# Mutations in a minibinder against an OB domain-containing protein

Target, an OB domain-containing protein: MKIREIKRGMSGISVEGKIVEKSETRRVRTRYGLRSVADVTIQDDTGSIKLSLWEEKIDSVSIGDRVKVSDAYVTEFRNELQLNIPRSGNLEITEENILEL

Starting minibinder: SFIRYQIGLIKYYVRAFVGSEDDEALKAFIKKIREFKRIFRARLKLEKPGSKEARKIERLIDIVKELERAADNGFPVDRMLENLEEVENQ

The two are predicted to dock like this:
Amino acid sequence: MKIREIKRGMSGISVEGKIVEKSETRRVRTRYGLRSVADVTIQDDTGSIKLSLWEEKIDSVSIGDRVKVSDAYVTEFRNELQLNIPRSGNLEITEENILEL
Amino acid sequence: SFIRYQIGLIKYYVRAFVGSEDDEALKAFIKKIREFKRIFRARLKLEKPGSKEARKIERLIDIVKELERAADNGFPVDRMLENLEEVENQ
């Protein structure tokens, strides 16, 4: 689906976009201990949305990569929508663009 | 009021869950979240569509669904306290 079509409360959605921003990795306390998280911004021809990446997924992507998330769900925090990948979900790189290492 | 009372209960269960690290606490929390969803859906049917109260209950349903998802995936739930405060302070 297109990023513009994403609404609060959606789940089980598939979204594809190009990574245009990637935050610094930070450590967050969870019930399973400290875990690493970073946010990326993915963009398509209709808009952009933040995507939270946890642990090994953080380093699996780079700015410029085209990615597809499957079975994603949407959350809202401080009036911003975010995509999240549940355990049943998937992140896949559909096109690599590693020209700026 | 109904909404303030329910928000207080949700905050209580979130704080209790954050303080626990076992699977029984997770199961109990999820069970309680499902009860909140049922209660809010039933109460929403009694409210005038589009009313301020109806919109608050709809937002609470979204918040408890987000809480369930976060807990189920091992993500932090405590920032959802801020979302509850936003509903309460309308």

Every structure here was predicted, and every binding outcome was inferred from those structures rather than measured.

## Trial 1: Asn83 to Asp

Binder Asn83, on helix 4, hydrogen-bonded to the backbone of target Glu76. The predicted outcome of mutating it to Asp was a loss of binding. The variant could not be placed reliably on the target. Asp lacks the amide's hydrogen-bond donor and would bring negative charge near target Glu76, either of which may have hurt. The starting design stayed.

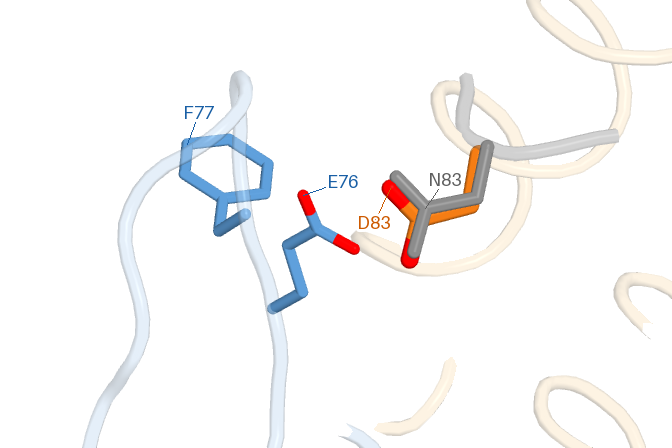
Binder Asn83 (gray) to Asp (orange), with target Glu76 and Phe77 in blue. Each close-up shows one of several predicted models, with close polar atoms joined by dashes; the text goes by what most predictions agree on, which may be fewer bonds.

## Trial 2: Phe75 to Leu and Glu82 to Ile

Binder loop residue Phe75, which lay against target Trp54, became Leu. Binder Glu82 on helix 4, which touched target Phe77 and formed a salt bridge with target Arg78, became Ile. Of the two designs, the better predicted binder was the starting one, which was kept. The variant's binding mode was uncertain. Losing the aromatic ring, the charge pair or both could have been responsible.

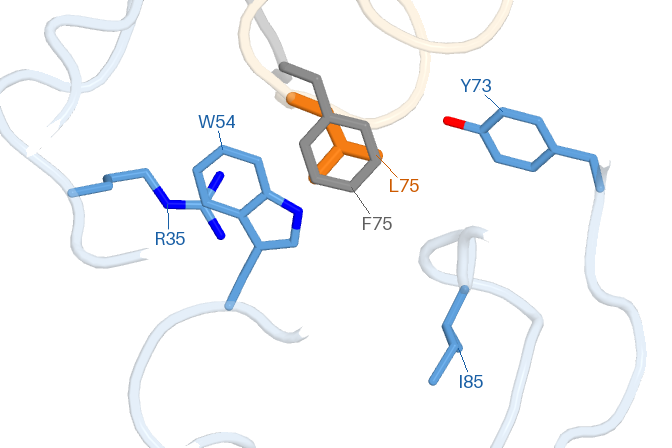
Binder Phe75 to Leu, with target Arg35, Trp54, Tyr73 and Ile85.

## Trial 3: Asn73 to Gln

Binder Asn73, on helix 3, rested on target Pro86 and hydrogen-bonded to the backbone of target Arg87. In the Gln variant, the predicted interaction was weakened. No dependable complex emerged, perhaps because the extra methylene carried the amide past its backbone partner. Asn73 was retained.

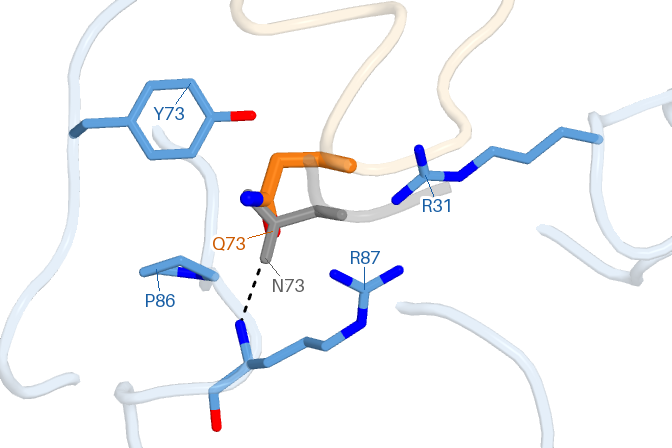
Binder Asn73 to Gln, with target Arg31, Tyr73, Pro86 and Arg87.

## Trial 4: Ala70 to Ser

Binder Ala70, on helix 3, only grazed target Tyr73. The outcome of mutating it to Ser was a predicted gain in binding. The new hydroxyl hydrogen-bonded to that tyrosine, and the binder shifted. Binder Asp62, Asp72 and Arg79 gained salt bridges to target Arg8, Arg87 and Asp39, respectively, while binder Phe75 and Pro76 left target Trp54 and Thr30. Adding a polar partner with little extra bulk probably helped. This became the best design so far.

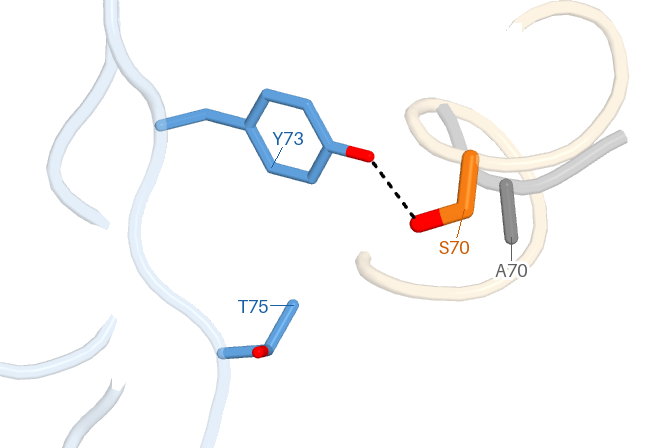
Binder Ala70 to Ser, with target Tyr73 and Thr75.

## Trial 5: Asn73 to Met and Glu86 to Asp

Binder Asn73, still contacting the target's Pro86 and Arg87 backbone, became Met. Binder Glu86 on helix 4, which had no consistent target partner, became Asp. Of the two designs, the best so far was predicted to bind far better, and it stayed. The variant had no well-defined placement. Met cannot replace the amide's hydrogen bond, making it the likelier cause, although the mutations were not separated.

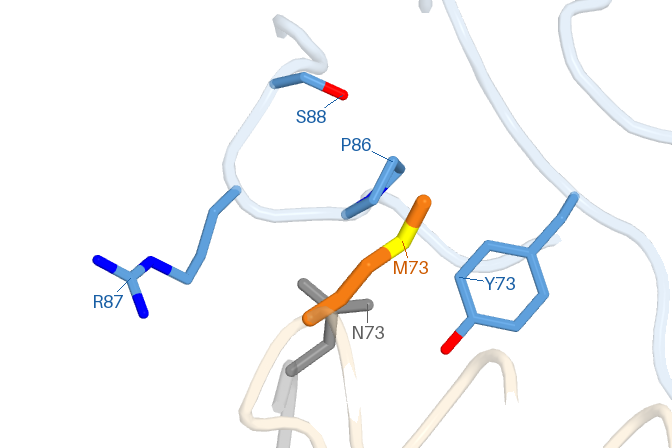
Binder Asn73 to Met, laid onto the earlier design's pose, with target Tyr73, Pro86, Arg87 and Ser88.

## Trial 6: Asp23 to Lys and Ala71 to Met

Binder Asp23 on helix 2, with no lasting target contact, became Lys, and binder Ala71 on helix 3, which brushed target Arg31, became Met. In this variant, the predicted interaction was preserved. Lys23 found no regular partner, and Met71 only skimmed target Arg31 and Tyr32. Binder Asn73 gained hydrogen bonds, while backbone bonds to target Arg31 and a salt bridge to target Arg87 disappeared. These changes may have cancelled out. Neither mutation was carried forward.

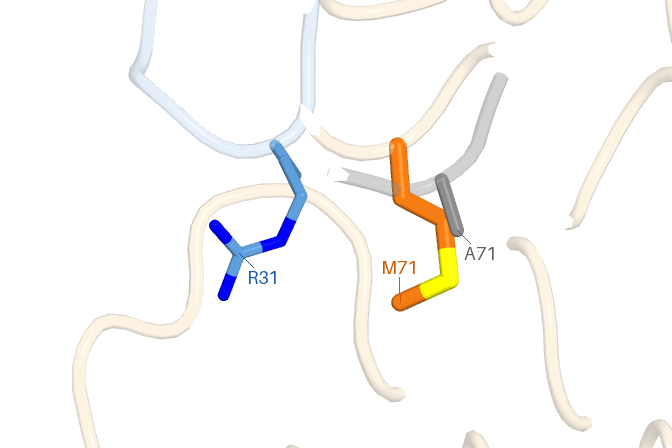
Binder Ala71 to Met, with target Arg31.

## Trial 7: Glu82 to Lys

Binder Glu82 lay against target Phe77 and paired with target Arg78. Mutating it to Lys resulted in a predicted loss of binding. The modelled complex was too uncertain to read, but the charge reversal plausibly turned attraction to that arginine into repulsion. Glu82 stayed.

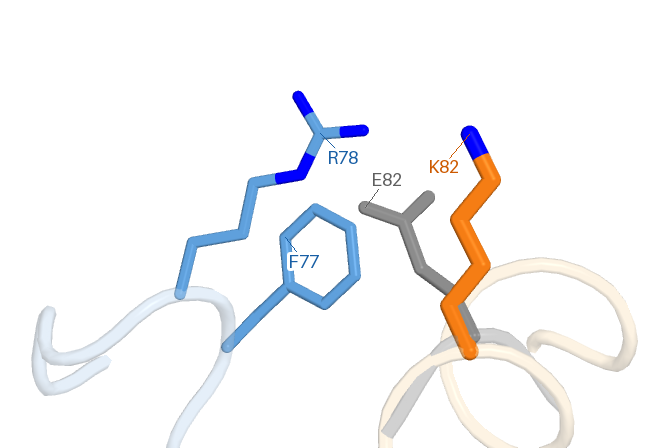
Binder Glu82 to Lys, with target Phe77 and Arg78.

## Trial 8: Arg59 to Gln

Binder Arg59, on helix 3, formed a salt bridge with target Glu76. Between the best design so far and the Gln variant, the former was by far the better predicted binder. The variant did not settle convincingly on the target. Shorter and uncharged, Gln presumably could not stand in for the ion pair. Arg59 was kept.

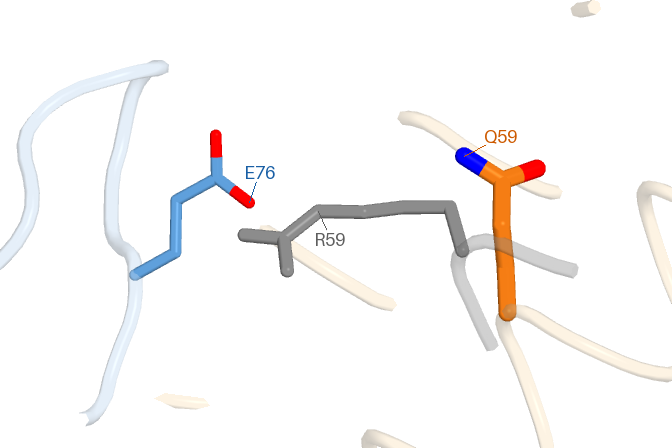
Binder Arg59 to Gln, with target Glu76.

## Trial 9: Leu26 to Tyr and Arg69 to Leu

Binder Leu26 on helix 2, which hardly reached target Arg31, became Tyr. Binder Arg69 on helix 3, which lay against target Ser11 and Tyr73, became Leu. In this variant, the predicted interaction was greatly strengthened.

Tyr26 packed against target Arg31, and Leu69 kept the contact with target Tyr73. The binder shifted: its Asp23 paired with target Arg31, its Lys65 bonded to the backbone of target Gly9, and its Phe75 returned to target Trp54. Binder Glu21 and Asp22 lost backbone bonds to target Arg31. A broad ring beside the arginine and a compact nonpolar group on the target's tyrosine may both have helped, but neither was tested alone. Both were carried forward.

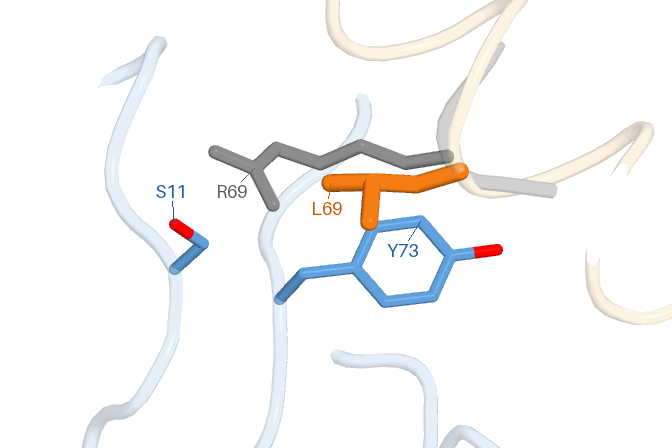
Binder Arg69 to Leu, with target Ser11 and Tyr73.

## Trial 10: Asp62 to Glu and Glu82 to Gln

Binder Asp62 on helix 3, touching target Arg8 and Gly9, became Glu. Binder Glu82, touching target Phe77 and salt-bridged to target Arg78, became Gln. The outcome was a large predicted loss of binding. In a shifted complex, Glu62 still touched target Arg8 but approached the like charge of target Glu76, and Gln82 held target Arg78 by a hydrogen bond in place of the salt bridge. Poorer electrostatics at either site could explain the loss. Both mutations were dropped.

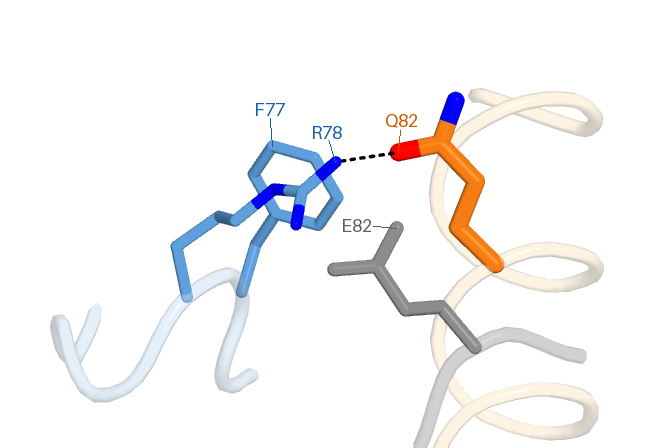
Binder Glu82 to Gln, with target Phe77 and Arg78.

## Trial 11: Leu69 to Phe and Asn83 to Ser

Binder Leu69, resting on target Tyr73, became Phe, and binder Asn83, bonded to the backbone of target Glu76, became Ser. Of the two designs, the best so far was expected to bind much better, and it was retained. Phe69 additionally reached target Asn84 and Pro86, but binder Ser70 and Phe75 lost their contacts with target Tyr73. Ser83 made only glancing contact, without the backbone bond. Crowding at the tyrosine, the short reach of Ser or both may have been at fault.

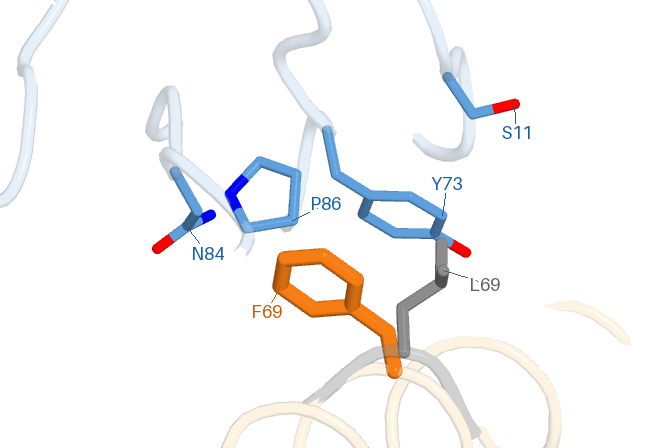
Binder Leu69 to Phe, with target Ser11, Tyr73, Asn84 and Pro86.

## Trial 12: Arg79 to Val

Binder Arg79, on helix 4, packed against target Phe77. In the Val variant, the predicted interaction was greatly weakened. Val still touched the ring, but packing was lost between binder Pro76 and target Thr30, and between binder Glu82 and target Arg78. These changes hardly explained so large a drop, though short, branched Val generally suits helices poorly. Arg79 stayed.

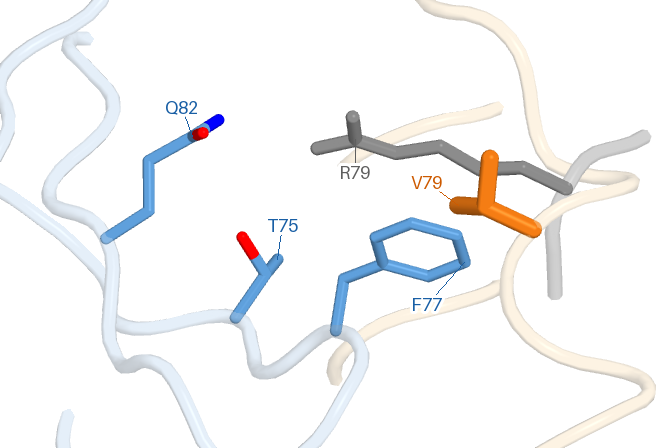
Binder Arg79 to Val, with target Thr75, Phe77 and Gln82.

## Trial 13: Glu21 to Asn

Binder loop residue Glu21 lay against target Arg31 and hydrogen-bonded to its backbone. Mutating it to Asn gave a predicted gain in binding. Asn21 kept both contacts and added a bond to the backbone of target Thr30, while binder Asp72 gained a backbone hydrogen bond to target Arg31. The shorter amide, both donor and acceptor, probably matched this target loop better. The variant became the best design so far.

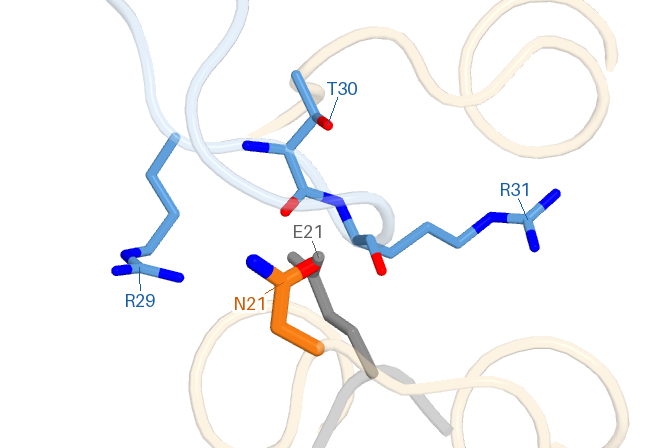
Binder Glu21 to Asn, with target Arg29, Thr30 and Arg31.

## Trial 14: Asn83 to Asp

Binder Asn83, still bonded to the backbone of target Glu76, was again mutated to Asp, now in the updated design. Of the two, the best design so far was the far stronger predicted binder. As in trial 1, no trustworthy complex resulted, suggesting that gains elsewhere could not make up for the neutral amide. Asn83 was kept.

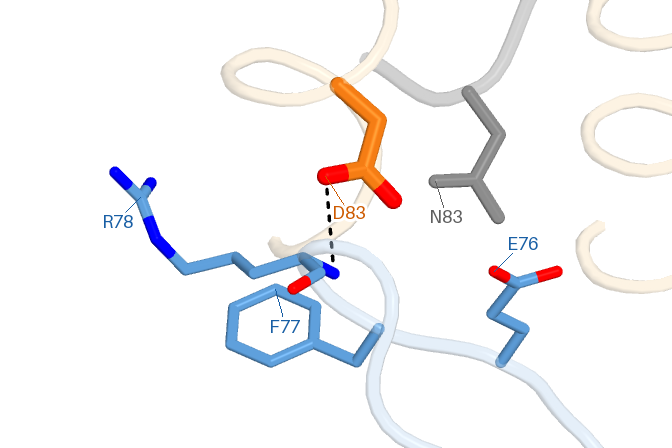
Binder Asn83 to Asp, with target Glu76, Phe77 and Arg78.

## Trial 15: Leu69 to Gln

Binder Leu69 sat against target Tyr73. In the Gln variant, the modelled interaction was much weaker. Gln still touched the tyrosine, but binder Asn21, Asp23 and Tyr26 all lost contacts with target Arg31. New contacts with target Arg87 and Asp39 apparently did not compensate. A polar side chain may have seated less well on the ring, with effects spreading across the interface. Leu69 stayed.

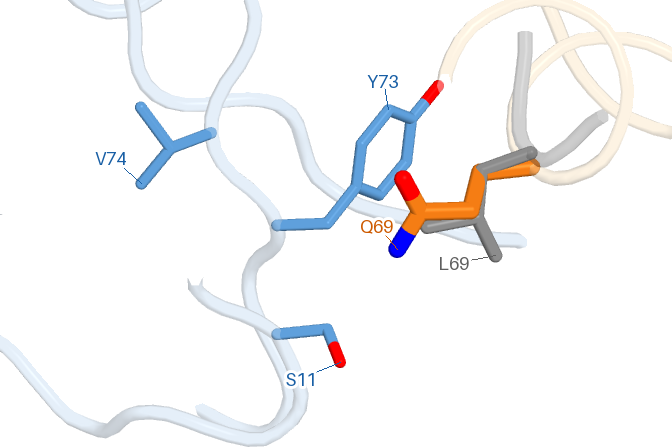
Binder Leu69 to Gln, with target Ser11, Tyr73 and Val74.

## Trial 16: Pro76 to Asp

Binder loop residue Pro76 nestled against target Val28, Thr30 and Trp54. The outcome of mutating it to Asp was no real change in predicted binding. Asp76 still touched target Val28 and formed a salt bridge with target Arg26, while contacts around target Arg31 rearranged. The new ion pair may have offset the lost packing. The mutation was not adopted.

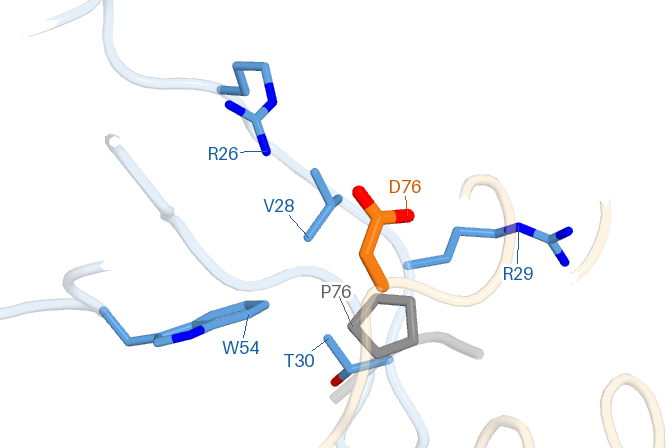
Binder Pro76 to Asp, with target Arg26, Val28, Arg29, Thr30 and Trp54.

## Trial 17: Asn73 to Asp

Binder Asn73, touching target Pro86 and bonded to the backbone of target Arg87, became Asp. Of the two designs, the predictions favored the best so far by a wide margin. Asp73 hydrogen-bonded to target Tyr73 instead of its former partners, and binder Asn21 and Asp23 lost contacts with target Arg31. The backbone bond likely needed the amide's donor. Asn73 was retained.

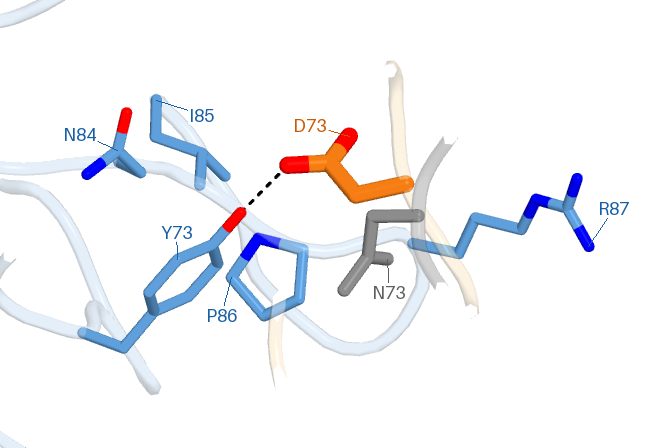
Binder Asn73 to Asp, with target Tyr73, Asn84, Ile85, Pro86 and Arg87.

## The final design

The best design overall came from trial 13 and carried Glu21 to Asn, Leu26 to Tyr, Arg69 to Leu and Ala70 to Ser. It was predicted to bind far better than the start, with a confidently modelled interface.

Final sequence: SFIRYQIGLIKYYVRAFVGSNDDEAYKAFIKKIREFKRIFRARLKLEKPGSKEARKIERLIDIVKELELSADNGFPVDRMLENLEEVENQ

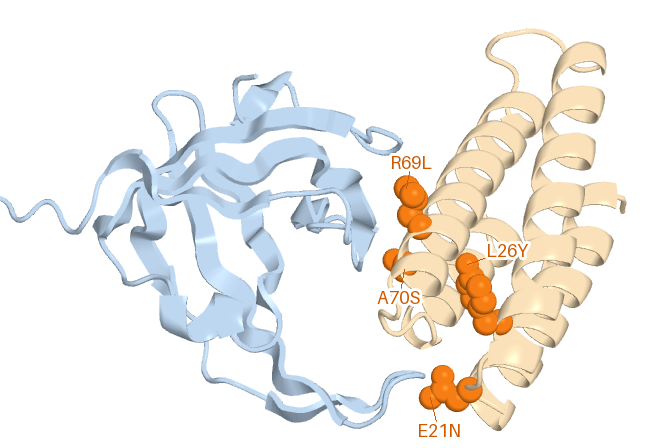
The final complex, with the target pale blue, the binder pale orange and side chains that differ from the start as orange spheres.

## What this target wants from a binder

Around target Tyr73, the predictions favored a compact nonpolar Leu at binder position 69 and a small hydroxyl at 70, with binder Phe75 spanning target Trp54, Tyr73 and Ile85. At target Arg31, they favored a short amide at binder position 21, accompanied by Asp23 and Tyr26, though the tyrosine's own contribution was never isolated.

They also favored Asn at binder positions 73 and 83 for bonding to the target's backbone, binder Arg59 opposite target Glu76, binder Glu82 opposite target Arg78, and the long binder Arg79 against target Phe77.

The binder changes to avoid, by these predictions, were replacing Asn73 or Asn83 even with close relatives, removing or reversing the paired charges at 59 and 82, and placing Gln at 69 or Val at 79. Asp at 76, and Lys at 23 together with Met at 71, were tolerated without predicted benefit.